# A nanobody against a DUF3077 domain-containing protein

Target, a DUF3077 domain-containing protein from Pseudomonadaceae: MQAKTLKSLIADHGVSFDAATIMNALVKTGHAEVFQYPSTTGSGVMKSFKRLTDQAEHLGVNKASMGHPFKTEPKFYAETFADLLNVVVCQLHEETAALAAAREGLEAV

Starting nanobody (VHH): QVQLQESGGGLVQPGGSLRLSCIASGRTFSIRAIGWFRQVPGKERTFVSGITWDGSKTYYVNSVKGRFTISRDRAKNTVYLQMNSLKPEDTAVYYCAAYTQGRGPVYWGQGTQVTVSS

In silico complex, binder last:
């Protein structure tokens, strides 16, 4: 299966979500994680990026970054992009439901 | 997947030298870079030096520049850290780490103790 950038898949299918929204939902569901890597600027500080976990094996792959030897960039399969979007929609629905539940708790007092 | 084995640690006086080795085995074709990290008890691991797997680029934190040299033996899948002009603040457990493409974790060795004692 050929993997594409998230930006490319969003554009190809006219999807309403931006890449940041998708990646944040993937982190919240355990399909992605924040991963630490060393800065190459000589300062020694650690930086972070988001990468796919084993839970996302069918959704995409982590490819080597062109500009940084310690970093990867996630790429996604077109064949399972609908499944990816379903993960995002389900996570956002849960966030909405949580807000509704919190409001009801305040009003019940 | 990738196994790393460190060696070369020990006890040395200030101003002394040690050479650490990191031997990589397993799926070494997937390695992008090897980094050396160090950890003092009760603190986080901190980056020390790194090298691309092809040896084309090297990286050093400012506190070790001019004293430490990272290199690779292409024939032996081994990365070295030559540590010169050692100071008490260099005392730590030193780990090598392999950064790969894919979904795997950072692969770590077992660690080797470096003690610089006055």
């Amino acid at each position: 299966m050929q993997a594409k950038t998230l930006k490319s898949l969003i554009a190809d299918h006219g999807v309403s979500f931006d890449a940041a929204t998708i990646m944040n939902a993937l982190v919240k569901t355990g399909h992605a994680e924040v991963f630490q890597y060393p800065s190459t600027t000589g300062s020694g500080v650690m930086k972070s990026f988001k990468r796919l976990t084993d839970q996302a094996e069918h959704l995409g792959v982590n490819k080597a970054s062109m500009g940084h030897p310690f970093k990867t960039e996630p790429k996604f399969y077109a064949e399972t992009f609908a499944d990816l979007l379903n993960v995002v929609v389900c996570q956002l629905h849960e966030e909405t439901a949580a807000l509704a539940a919190a409001r009801e708790g305040l009003e019940a007092v | 997947q990738v196994q790393l084995q460190e060696s070369g640690g020990g006890l040395v006086q200030p101003g002394g030298s040690l050479r650490l080795s990191c031997i990589a085995s397993g799926r070494t074709f997937s390695i992008r870079a090897i980094g050396w990290f160090r950890q003092v008890p009760g603190k986080e691991r901190t980056f020390v030096s790194g090298i691309t797997w092809d040896g084309s680029k090297t990286y050093y934190v400012n506190s070790v520049k001019g004293r430490f040299t990272i290199s690779r033996d292409r024939a032996k899948n081994t990365v070295y850290l030559q540590m010169n002009s050692l100071k008490p603040e260099d005392t730590a457990v030193y780990y090598c780490a392999a950064y790969t493409q894919g979904r795997g974790p950072v692969y770590w060795g077992q660690g080797t103790q470096v003690t610089v004692s006055s």

Residues are numbered sequentially along each chain, not by an antibody scheme. All structures and binding effects described here were predicted by computation; none was measured.

The site consisted mainly of target strands and loops. The binder's CDR1 and CDR2 met the loop bearing target P69 and F70, while its framework lay against target P38 and the glycine-rich loop that follows. CDR3 stretched from target F35 to the strand carrying target N62, and on to a patch around target L52. Each round made one substitution in the working design, meaning the best design so far.

## CDR1 and CDR2 around target P69

In round 1, when R32Y was introduced, the predicted complex with the target was weaker. In CDR1, R32 had rested against target A64 and P69 and hydrogen-bonded to the backbone of target S65. The tyrosine variant could not be placed reliably, so the cause remained uncertain, and arginine stayed.

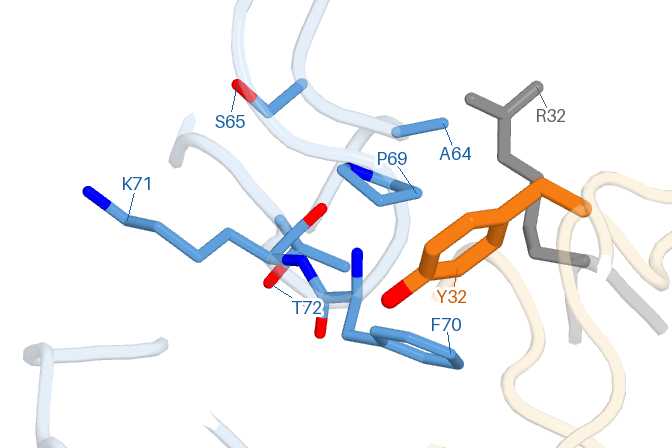
R32Y beside target A64, S65, P69, F70, K71 and T72, with the old side chain gray, the new one orange and target residues blue. These views use one predicted model apiece and draw its polar contacts as dashes; the text follows the consensus of the predictions, so the two can differ.

In round 2, predicted binding strength for the T52A variant seemed far lower than for the working design. This CDR2 threonine had touched target P69, and no dependable binding mode emerged with alanine. The lost methyl and hydroxyl groups may have supported either that contact or the shape of CDR2.

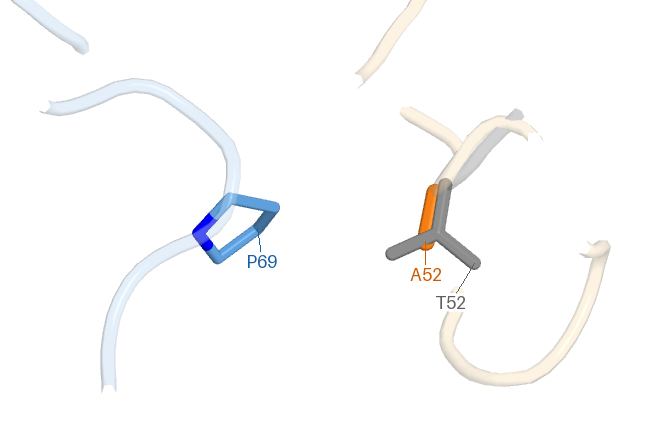
T52A laid onto the earlier design's pose, near target P69.

In round 3, modelled engagement of the target by the Y59F variant waned sharply. Y59 of CDR2 had lain against target T40 and P69, whereas the variant's position was uncertain. Phenylalanine lacks only the hydroxyl, which suggested that this group mattered, although no hydrogen bond from it to the target had been seen.

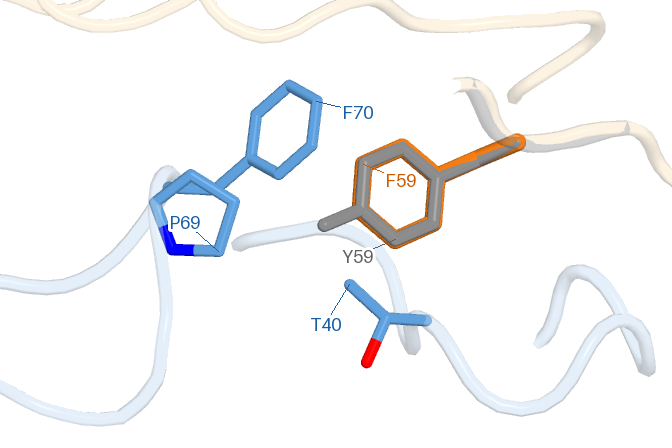
Y59F laid onto the earlier design's pose, with target T40, P69 and F70.

## CDR3 at the patch around target L52

In round 4, the predicted effect of R103F was that binding got stronger. The binder's arginine had lain along target L52, T53, D54 and E57 and hydrogen-bonded to the backbone of target G60. Phenylalanine gave up that bond, kept the other contacts and added target V61. Despite its acidic residues, the patch apparently rewarded a rigid nonpolar ring more than a flexible positive side chain. R103F was carried forward.

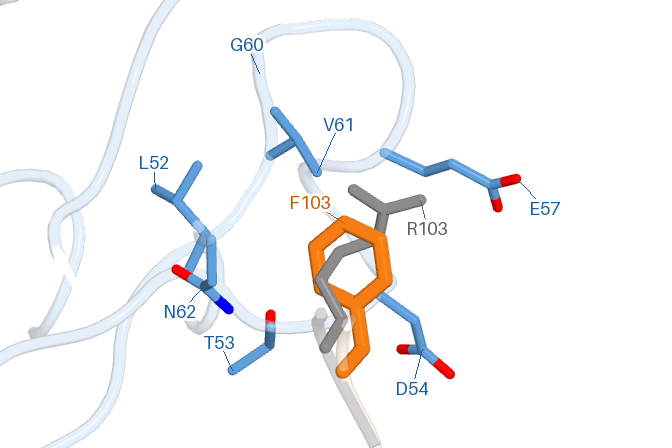
R103F among target L52, T53, D54, E57, G60 and V61.

## In and around CDR1 and CDR2

For F29S, in round 5, the computation gave tighter binding to the target. Neither phenylalanine nor serine at this CDR1 position held a lasting contact with the target, so the contacts did not explain the gain. An indirect effect on the loop's shape was one possibility. F29S joined R103F in the working design.

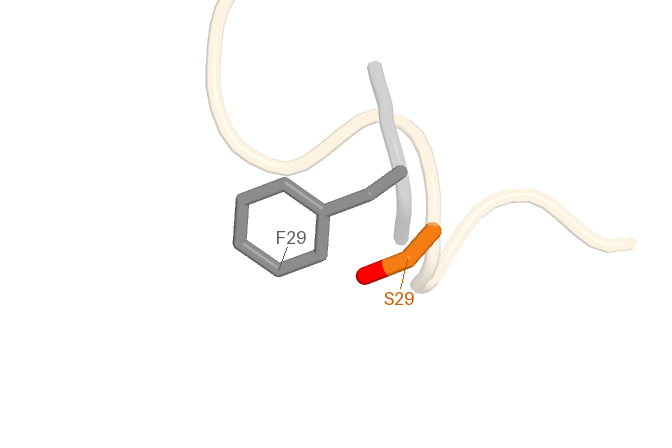
F29S, with no target residue close enough to be drawn.

The round 6 mutant, G35E, was classed by prediction as strongly affinity-reducing. The glycine, at the end of CDR1, had only grazed target F70, and the variant found no convincing placement. Glutamate probably brought bulk and a poorly solvated charge into a tight space near that ring.

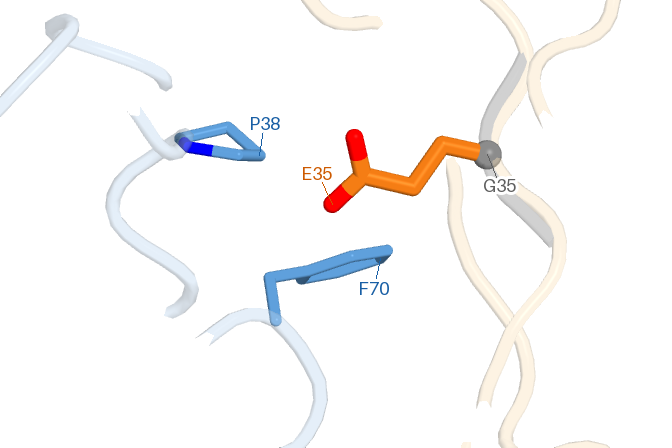
G35E laid onto the earlier design's pose, near target P38 and F70.

When Y59W was introduced in round 7, the modelled complex was weaker. Tryptophan still met target T40 and P69, as tyrosine had, but binder Y99 lost its contact with target P38. The larger ring gained no new partner and may have shifted the binder enough to disturb packing elsewhere.

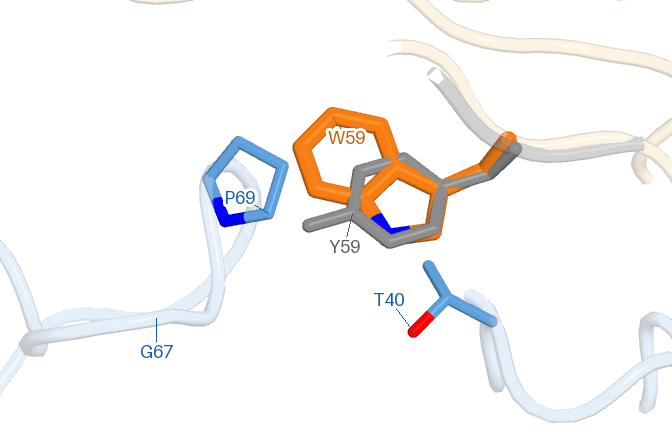
Y59W with target T40, G67 and P69.

## CDR3 along the target strands

In round 8, computed binding strength for the G102V variant seemed far lower than for the working design. The backbone of binder G102 had hydrogen-bonded to target N62, including a main-chain to main-chain bond. Valine lost this pairing and merely brushed target R51. A branched side chain probably prevented the close approach or backbone angles that glycine allowed.

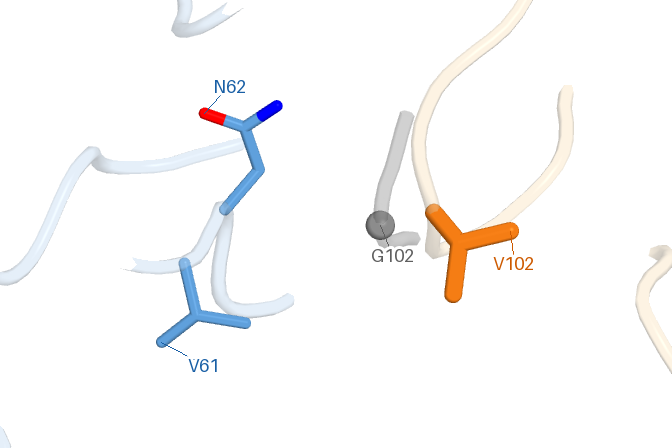
G102V beside target V61 and N62.

In round 9, predicted engagement of the target by the Y99W variant fell steeply. Binder Y99 had sat among target F35, P38 and F70, a nonpolar cluster well suited to an aromatic ring. Tryptophan kept P38 and F70 but lost F35. Elsewhere, binder T52 gained contact with target P69 while binder F103 parted from target V61, suggesting that the bulkier ring reseated the interface.

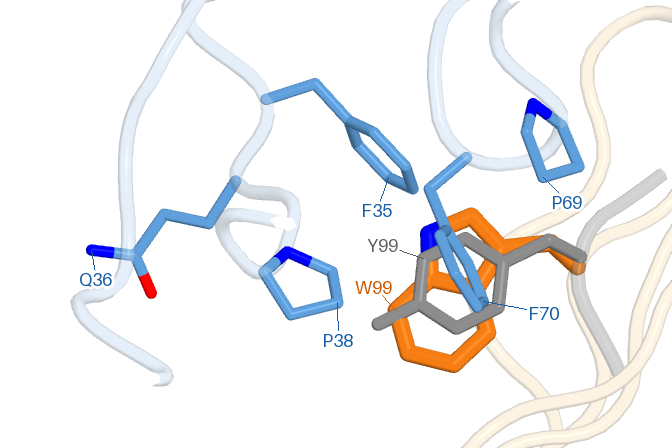
Y99W among target F35, Q36, P38, P69 and F70.

In round 10, the expected effect of P105D was that binding got much weaker. The binder's proline had made only glancing contact with target R51, and aspartate merely skimmed target F35 and R51, forming no salt bridge. Such faint contacts hardly explained the loss. Proline restricts the backbone, so it may have been holding CDR3 in shape.

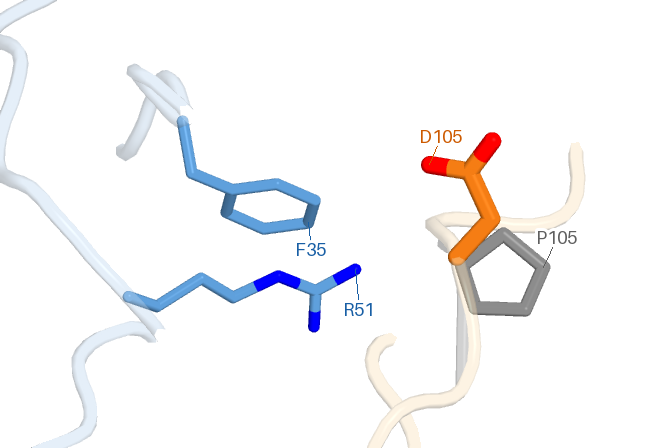
P105D near target F35 and R51.

## CDR2 at target T40

Round 11 tried Y59G, for which weaker binding was computed. Without the ring, the position lost target P69 and scarcely reached target T40, though binder F47 picked up a contact with T40. Tyrosine had now outperformed phenylalanine, tryptophan and glycine. Since removing the whole side chain cost less than removing the hydroxyl had in an earlier background, lost packing alone could not explain the series.

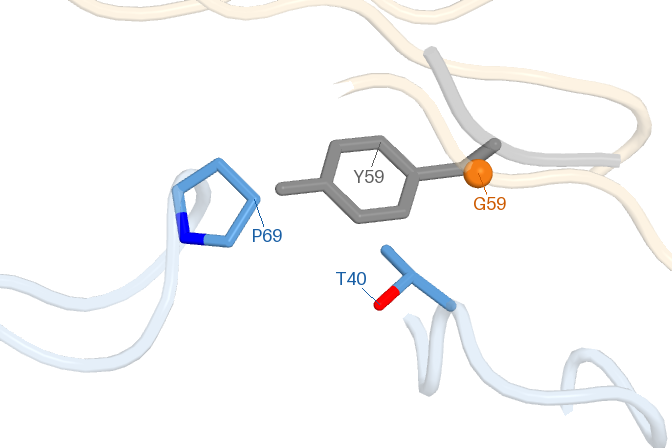
Y59G with target T40 and P69.

## The tip of CDR3

The round 12 mutant, G104E, was predicted to be strongly affinity-reducing. The backbone of binder G104 had hydrogen-bonded to target R51. An acid near that arginine might have looked attractive, but the variant had no trustworthy pose. As at position 102, the loop probably needed the small size or flexibility of glycine.

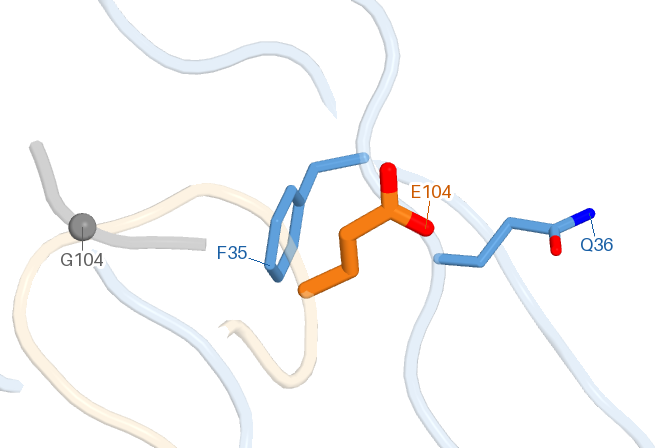
G104E laid onto the earlier design's pose, near target F35 and Q36.

When F103R was introduced in round 13, the predicted complex was far weaker. The restored arginine left the patch of target L52, T53, D54, E57 and V61 and lay against target K63, close to a like charge. Binder V61 lost target G42, binder Y99 lost target P38, and binder G102 lost a hydrogen bond to target N62. This reversal, now with S29 present, supported the preference seen in round 4, and F103 stayed.

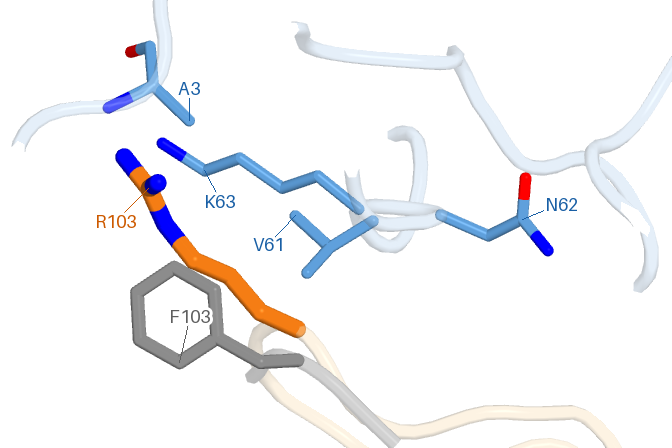
F103R, with the old binder laid onto the new pose, near target A3, V61, N62 and K63.

## CDR1 and CDR3 around target F70

In round 14, modelled binding strength for the A33E variant seemed far lower than for the working design. The small CDR1 alanine had nestled against target P69 and F70, and with glutamate no reliable complex was found. As with G35E, a long charged side chain was probably a poor match for this nonpolar surface.

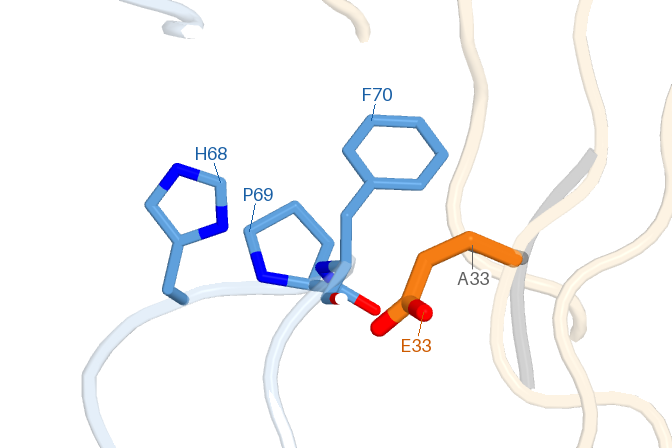
A33E laid onto the earlier design's pose, beside target H68, P69 and F70.

In round 15, computed engagement of the target by the Y99F variant dropped greatly. Tyrosine had contacted target F35, P38 and F70, but the phenylalanine variant could not be positioned with confidence. The hydroxyl had shown no hydrogen bond to the target, so its role was unclear; it may have helped organize the binder itself.

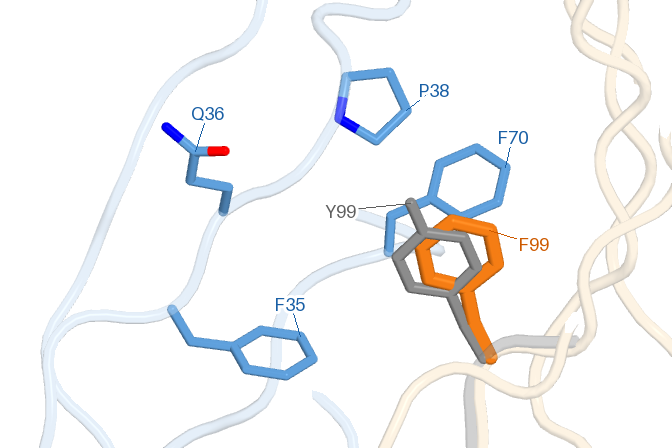
Y99F laid onto the earlier design's pose, among target F35, Q36, P38 and F70.

In round 16, the predicted effect of R32Y was that binding got stronger. In the working design, R32 had touched target A64 and hydrogen-bonded to the backbone of target P69 and K71. Tyrosine spread across target A64, P69, F70, K71 and T72 and bonded to the backbone of F70. Binder Q101 also gained target K63 and A64, although binder A33 lost target P69.

R32Y was carried forward. The same substitution had lost in round 1, before R103F and F29S were present. Either or both may have changed how CDR1 was presented, letting the ring lie along the target loop. The value of a substitution thus depended on its background.

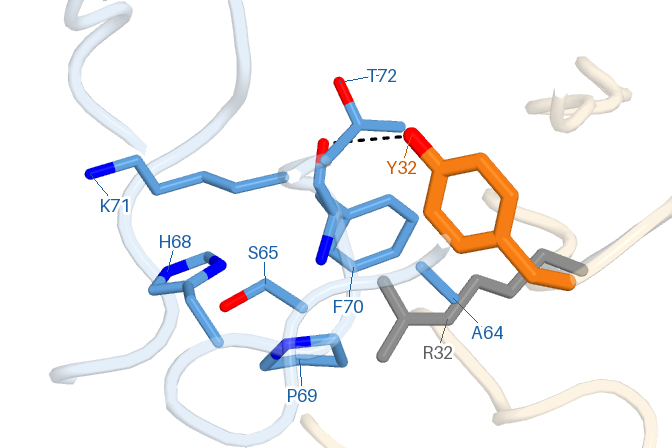
R32Y beside target A64, P69, F70, K71 and T72.

Round 17 returned to Y99W, and much weaker binding was computed. Tyrosine had still occupied the cluster of target F35, P38 and F70, while the tryptophan variant had no well-defined placement. Adding Y32 had not rescued this substitution, which again suggested a space closely fitted to tyrosine. Y99 was retained.

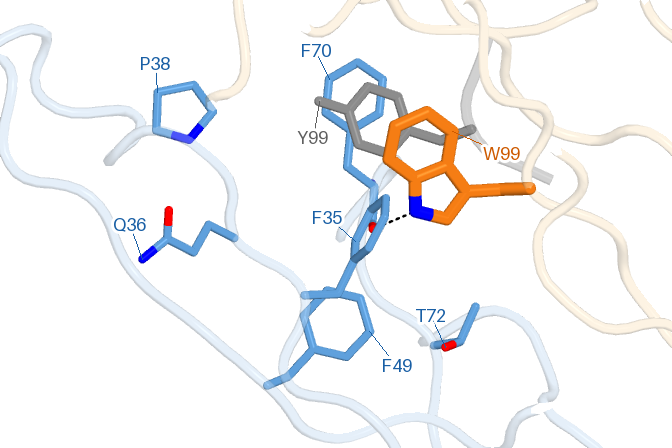
Y99W among target F35, Q36, P38, F49, F70 and T72.

## The whole interface

The best design combined F29S, R32Y and R103F. It was predicted to bind far better than the starting nanobody, and its interface was modelled with confidence.

Final sequence: QVQLQESGGGLVQPGGSLRLSCIASGRTSSIYAIGWFRQVPGKERTFVSGITWDGSKTYYVNSVKGRFTISRDRAKNTVYLQMNSLKPEDTAVYYCAAYTQGFGPVYWGQGTQVTVSS

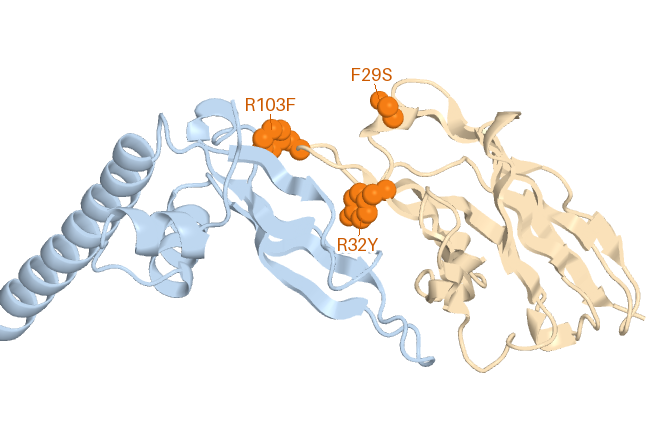
The final complex, with the target pale blue, the binder pale orange and the side chains that differ from the start as orange spheres.

The predictions favored particular aromatic side chains on the binder: Y32 along the target's P69 to T72 stretch, Y59 against target T40 and P69, Y99 among target F35, P38 and F70, and F103 on the patch around target L52 and V61. They also favored small residues where the chains came close, namely A33 and G35 beside target F70, and G102 and G104 for backbone hydrogen bonds to target N62 and R51. Binder S29, T52 and P105 were preferred over the alternatives tried, despite little steady contact in the final complex. Framework F37, F47, V61 and N62 helped cover the target's P38 to G44 stretch, but were never varied.

The predictions argued against acidic side chains at binder positions 33, 35, 104 and 105, valine at 102 and arginine at 103. They also discouraged treating aromatic residues as interchangeable, since at positions 59 and 99 neither phenylalanine nor tryptophan could stand in for tyrosine.